# Designing a minibinder against a lipocalin/cytosolic fatty-acid binding domain protein

The target is a lipocalin/cytosolic fatty-acid binding domain-containing protein from Bdelloidea.

Target sequence: MSATSGIEKLQGTWEYVDGERFDDYMKEIGVGFALRQSAKLVKPKLIISQNGDRWGLKSESSLKSASYEFTPGTEFDETRLDGENIKSTIRFENDKWVHTMRDKNGKESTVTRWVDDQGQQQIEMKAGNVTARRWYKRAE

Starting binder sequence: DNEDDLEEIIEKLVRFFLKILKKMERGMDIDEAIEELTEFYEEAMEEYDVDEETKKFLAELVQELVELIREFYEEKAEKQ

Folding the sequences together gives this model.
């Protein structure tokens, strides 16, 4: 009997629930004050999809919409909320989406996504000594 | 006190900015958008009794928000 893998549970549409220390994370990676205040107030919708070996994420909010596509393990260029161009690689490890980013100055950050036992998407964001989290519920 | 007022004013300015972005998606002119944000700031400065250092900080925040409005406008024009 086949079952959906843990990583495949990330597919679908997700509604923002809440978060912790997101401002600290954005400050650590260098996002400016005005954008940080704006980003704290929006509740994005996330859409995660797969087509063959290509995966995609779309983020939609009243502040800005962004999207990217990737093949797991292959580095790609990503434009950050503040317009900074970064190098990103996404790997699937232990049923978790591990997104590693590096900016032009070599500063690294990691965003890890997974679906917990309650069916929510958990997101851990790390940069320097900062750990932040956000979580989403599946849209109806 | 000034710290409580500052946080409240920042949130009001940013929520108003987000409303302006939505109106700009529906066709609000850039000059009107900047004017509305500036007037909202000026009204807030009359309502709250904040010191000069705080007024300077908030003016800098408003200038950053205006710059974001201009960036949105320029991106839209380039995609026409």

All structures and outcomes here are predictions from a structural model, plausible but untested by experiment.

## Trial 1

Does the replacement L68→E, in the binder's third helix, make for a better or a worse predicted binder?

Result: A worse one. Both side chains rest against target L35, and binder F17 gains contact with target L63. The likely cost is chemical, since a charged carboxylate is a poorer partner for L35 than another leucine. The starting design remains the parent, the best so far, on which the next trial is built.

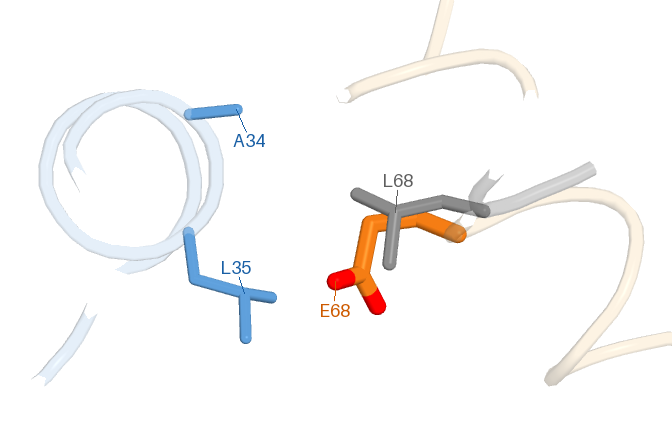
L68→E beside target A34 and L35, with the old side chain gray, the new one orange and target residues blue. Here and below, any dashes link polar atoms that lie close in one sampled model; only those that persist from model to model count as bonds in the text.

## Trial 2

Does V14→S, in the binder's first helix, improve predicted binding?

Result: No, it makes it far worse. V14 nestles against Q37, S38 and L41 of a target helix, whereas the serine variant has no reliable placement on the target. Serine is smaller and unbranched, so it probably leaves this spot underfilled. The parent keeps V14.

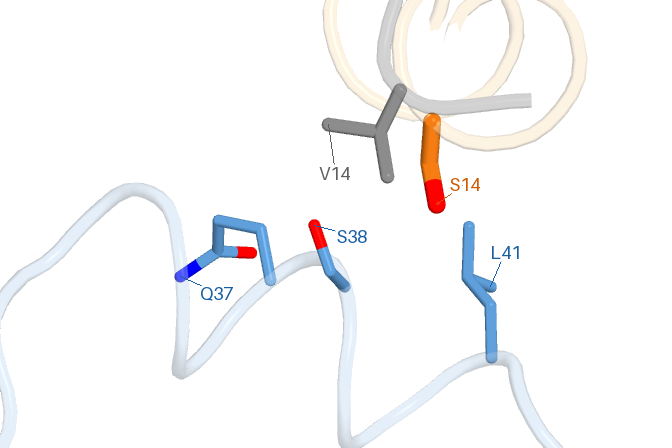
V14→S, laid onto the parent's pose, near target Q37, S38 and L41.

## Trial 3

How would you describe the predicted impact of L18→I, L61→K and L65→E on binding?

Result: Strongly negative. In the parent, L18 meets target V42 and L63, L61 meets F33 and A34, and L65 grazes A34. The variant cannot be placed with confidence. Two charges introduced beside nonpolar target residues are a plausible cause, though the altered shape at position 18 may also matter. None is kept.

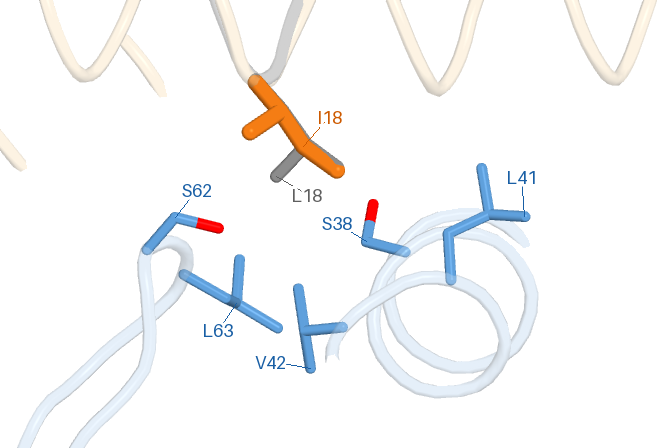
L18→I, laid onto the parent's pose, near target L41, V42 and L63.

## Trial 4

Are V14→I, F17→L and L21→Q, all in the first helix, bad news for predicted binding?

Result: Yes, it suffers badly. The parent's V14 sits against target Q37, S38 and L41, F17 brushes S38 and L63, and L21 leans on L63. No dependable pose emerges for the variant. Isoleucine may crowd position 14, leucine gives up the ring at 17, and glutamine is a polar neighbour for L63, but these effects cannot be separated. The parent stands.

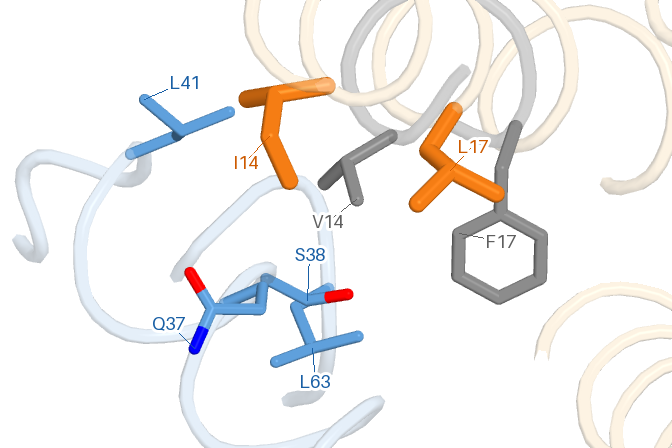
V14→I and F17→L, laid onto the parent's pose, near target Q37, S38, L41 and L63.

## Trial 5

How would I10→L, F17→E and L18→F change the binder's modelled engagement with the target?

Result: They weaken it greatly. The binder adopts a different pose, in which position 10 moves from target Q37 to S38 and position 18 loses V42 and L63. Position 17, formerly skimming S38 and L63, now lies against F33 and A34 and hydrogen-bonds to their backbone. These bonds apparently fail to compensate for the original hydrophobic fit. All three replacements are dropped.

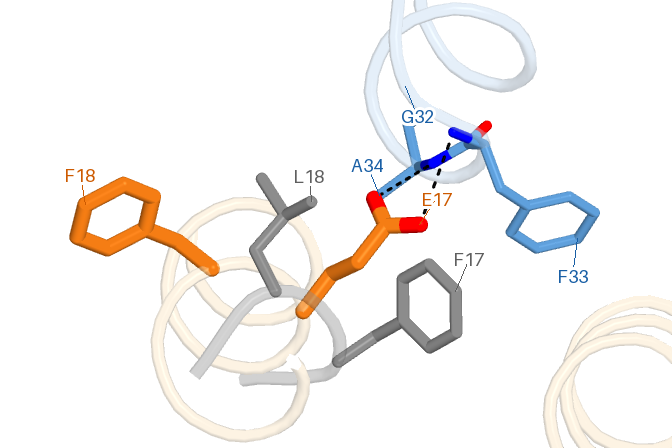
F17→E and L18→F near target G32, F33 and A34, with the old binder laid onto the new pose.

## Trial 6

Do E11→R, L18→N and F72→E strengthen predicted binding?

Result: No, it gets much weaker. In the parent, E11 lies along target L41, L18 covers V42 and L63, and F72, in the third helix, just reaches L63. The variant's position is uncertain. Making two neighbours of L63 polar could spoil a hydrophobic patch, although the charge reversal at 11 may contribute. The parent is unchanged.

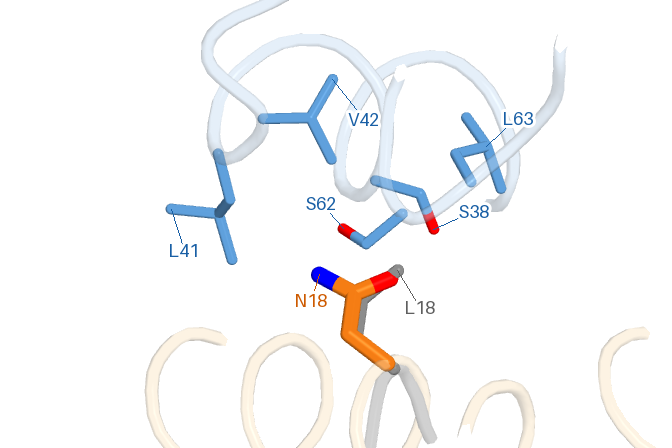
L18→N, laid onto the parent's pose, near target L41, V42 and L63.

## Trial 7

Do L18→A, F57→Y and F72→L yield a better or a worse predicted binder?

Result: A far worse one. The parent uses L18 against target V42 and L63 and F57 against F33, with F72 at the edge of L63. The model finds no convincing arrangement for the variant. Alanine removes most of the side chain at 18, suggesting that nonpolar character without bulk is insufficient, but the two aromatic replacements could share the blame. None carries forward.

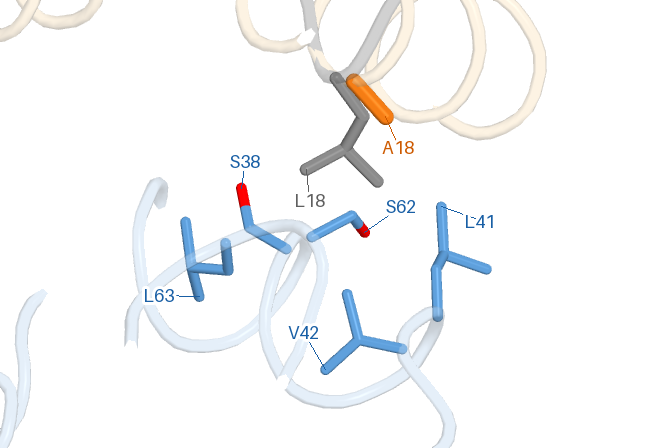
L18→A, laid onto the parent's pose, near target L41, V42 and L63.

## Trial 8

Does E25→R, toward the end of the first helix, make this a better binder in the model?

Result: Yes, it does. E25 has no lasting contact with the target, while R25 hydrogen-bonds to the backbone of S62 in a target loop. Arginine is longer than glutamate and can donate hydrogen bonds to backbone carbonyls, which probably explains the gain. This variant becomes the parent.

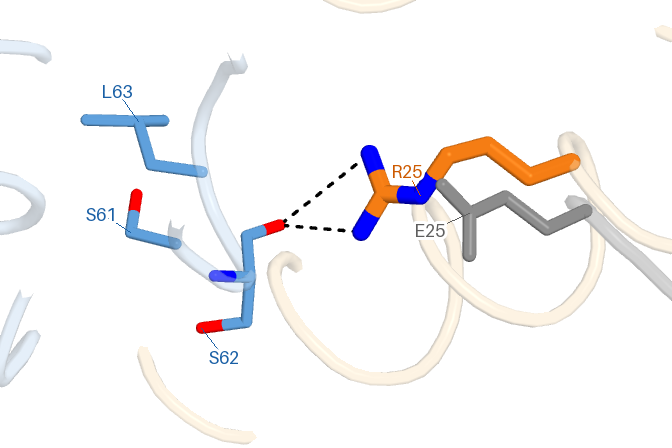
E25→R beside target S61, S62 and L63.

## Trial 9

What is the expected impact of V14→H on binding?

Result: Very negative, most likely. Valine's fit against target Q37, S38 and L41 gives way to a complex with no trustworthy pose. The histidine ring is larger and more polar, and probably cannot be accommodated there. Together with the serine result, this suggests a narrow tolerance for size and shape. V14 stays.

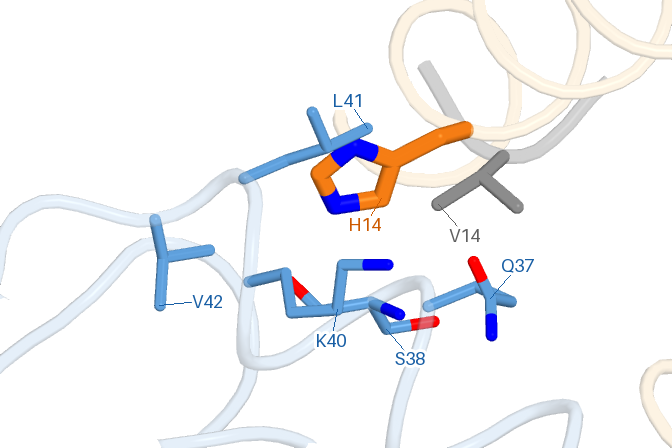
V14→H, laid onto the parent's pose, near target Q37, S38 and L41.

## Trial 10

Are E64→D, L65→N and F72→G, all in the third helix, bad news for predicted binding?

Result: Yes, it falls sharply. The shorter D64 still touches target A34 but loses E64's hydrogen bond to its backbone. N65 only grazes A34, against which L65 rests in the current parent. Glycine gives up F72's contacts with target L63 and K64, and the salt bridge from binder E75 to target K64 disappears too. Any of these losses could matter, as could glycine's tendency to destabilize helices. The set is discarded.

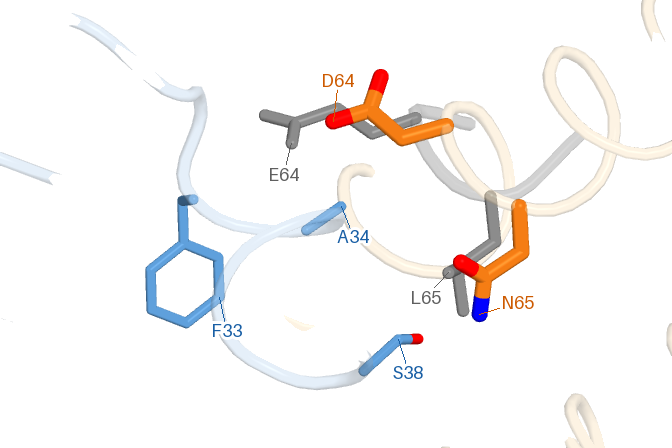
E64→D and L65→N beside target F33, A34 and S38.

## Trial 11

How would L61→G, in the third helix, change predicted engagement with the target?

Result: It weakens engagement. L61 fits against target F33 and A34, whereas glycine scarcely reaches A34 and loses F33. Removing the side chain probably leaves a gap at this hydrophobic spot and may loosen the helix. The parent retains L61.

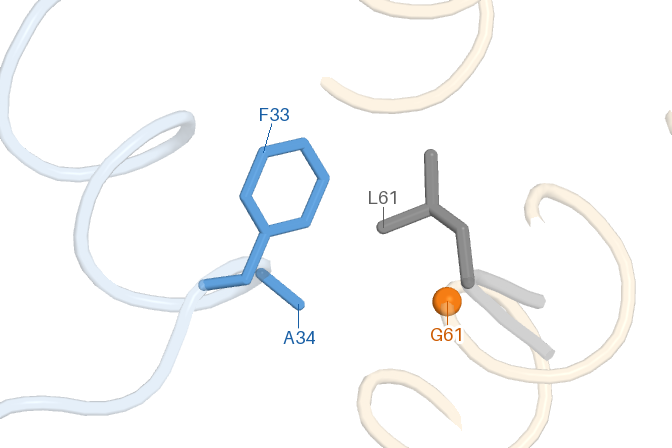
L61→G beside target F33 and A34.

## Trial 12

Does L61→Y strengthen the binder's predicted hold on the target?

Result: No, the hold gets much weaker. Tyrosine still contacts target F33 and A34, but its surroundings change. Binder R15 loses target L41 and L65 loses A34, while L68 picks up A34. The bulky ring may nudge the binder out of its best fit. With glycine also unfavourable, position 61 appears to suit a medium-sized side chain, and leucine stays.

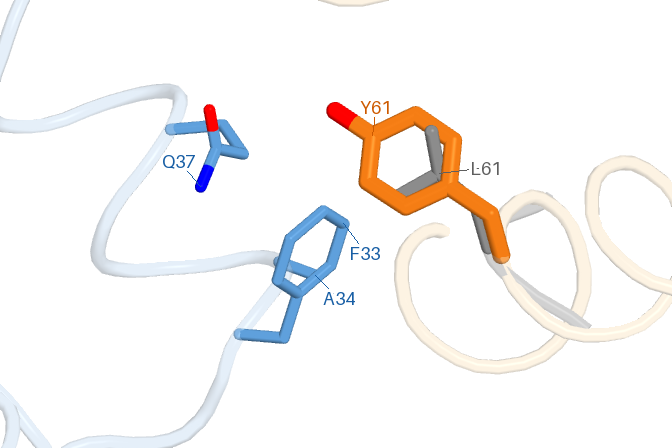
L61→Y beside target F33, A34 and Q37.

## Trial 13

Do V14→T, L37→F and L65→F give a better or a worse predicted binder?

Result: A better one. T14 preserves valine's contacts with target Q37, S38 and L41, plausibly because threonine has nearly the same size and branched shape. F65 meets target A34, as leucine did, with a broader side chain. Binder position 37, in the second helix, has no steady target contact before or after. Elsewhere, binder F17 settles against S38 and L68 gains A34. The fit may be snugger overall, but no single replacement can be credited. All three join R25 in the new parent.

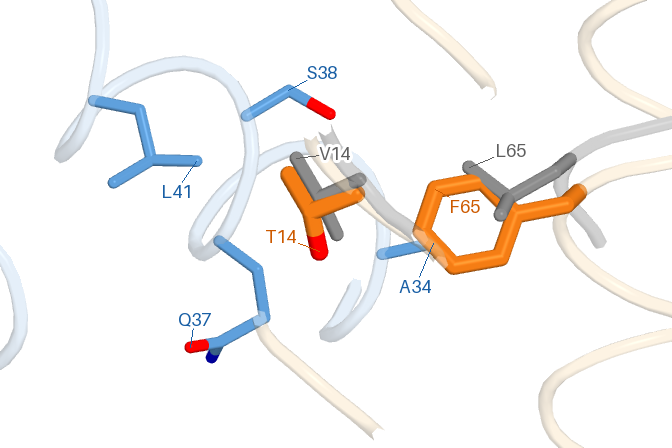
V14→T and L65→F beside target A34, Q37, S38 and L41.

## Trial 14

Do F17→Y, L18→I and F65→Y improve predicted binding?

Result: No, they make it far worse. Y17 keeps target S38 and adds L63, and Y65 keeps A34 and adds a hydrogen bond to its backbone. However, I18 retains only L41, losing leucine's contacts with V42 and L63. Binder I10 also loses Q37, and F72 loses L63. Isoleucine branches closer to the backbone and may not reach the target loops, though the two added hydroxyls could also disturb the fit. The parent stays as it is.

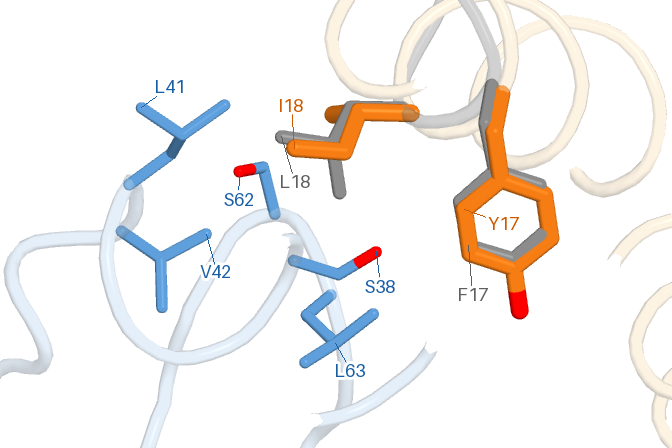
L18→I and F17→Y beside target S38, L41, V42 and L63.

## Trial 15

How would you describe the modelled impact of R15→K, E64→F and F72→M on binding?

Result: Severely negative. In the parent, R15 lies against target L41, E64 touches A34 and hydrogen-bonds to its backbone, and F72 contacts target L63 and K64. The variant has no well-defined pose. Phenylalanine cannot make glutamate's hydrogen bond, which is one possible cause, alongside the lost ring at 72 and the shorter side chain at 15. None is retained.

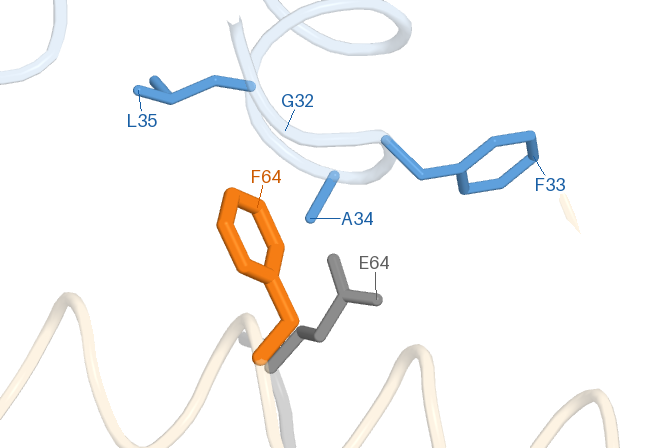
E64→F, laid onto the parent's pose, near target F33, A34 and L35.

## Trial 16

Is E64→A bad news for predicted binding?

Result: Yes, it suffers. Alanine loses the hydrogen bond to the backbone of target A34 and makes only glancing contact with that residue. This single replacement supports a real role for glutamate, whose carboxylate can accept a hydrogen bond from a backbone amide. Aspartate, in trial 10, also lost this bond, so length probably matters as well as charge. E64 stays.

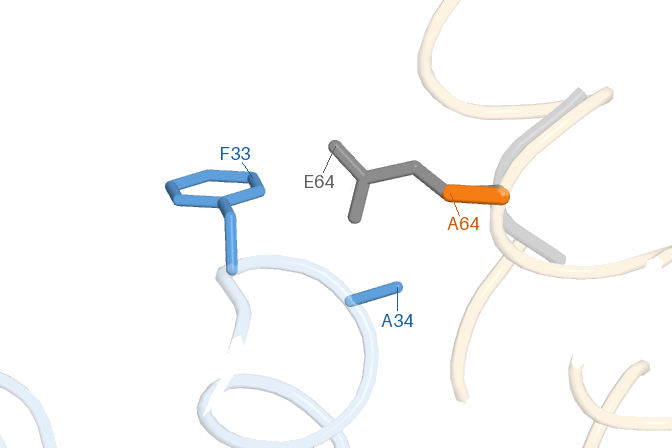
E64→A beside target F33 and A34.

## Trial 17

How would F17→A change the binder's expected engagement with the target?

Result: It weakens engagement greatly. F17 rests against target S38, while alanine makes no steady contact. The changes extend to the third helix, where L68 loses target A34 and L35 and F72 loses L63, although E64 gains a hydrogen bond to the backbone of F33. The ring may therefore help position the binder's helices as well as touching the target. The parent keeps F17.

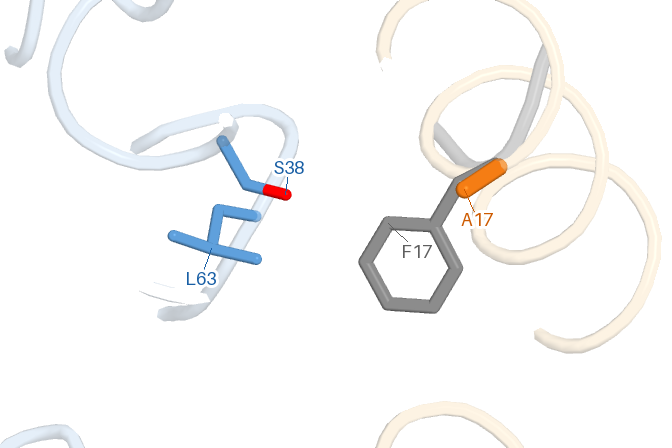
F17→A beside target S38 and L63.

## The final design

The best design is the one from trial 13, carrying V14→T, E25→R, L37→F and L65→F. It is predicted to bind far better than the starting design, and its interface is modelled with confidence.

Final binder sequence: DNEDDLEEIIEKLTRFFLKILKKMRRGMDIDEAIEEFTEFYEEAMEEYDVDEETKKFLAELVQEFVELIREFYEEKAEKQ

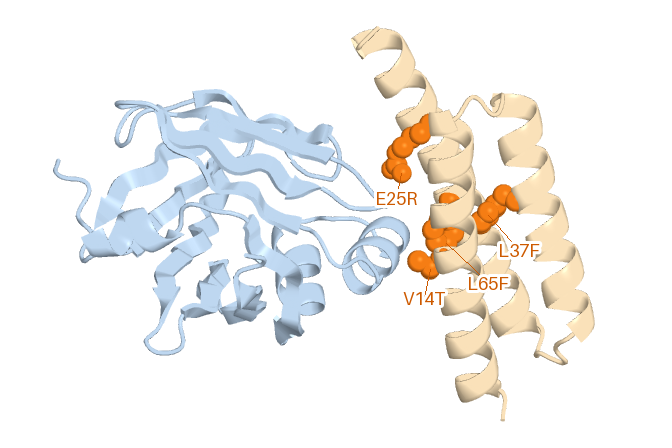
The final complex, with the target pale blue, the binder pale orange and the side chains that differ from the start shown as orange spheres.

## What this target wants from a binder

The predictions favor a mostly hydrophobic face, formed by the binder's first and third helices, with polar contacts at its edges.

On the first helix, they favor a compact, branched valine or threonine at 14, against target Q37, S38 and L41, flanked by I10 and R15. Phenylalanine suits 17, and L18 and L21 cover target L63, with L18 also reaching L41 and V42. Every variant that changed L18 fared far worse, though always with other replacements present. Arginine at 25 reaches the backbone of target S62 and L63.

On the third helix, they favor nonpolar side chains around target F33, A34 and L35: F57, a medium-sized leucine at 61, phenylalanine or leucine at 65, and L68. Glutamate at 64 supplies the hydrogen bond to the backbone of A34. F72 meets target L63 and K64, and E75 pairs with that lysine.

The predictions argue against markedly shrinking or enlarging positions 14 and 61, removing the ring at 17, shortening 64, or putting charge into the hydrophobic face, as at 68. They also disfavor variants that gain a hydrogen bond while giving up the established packing.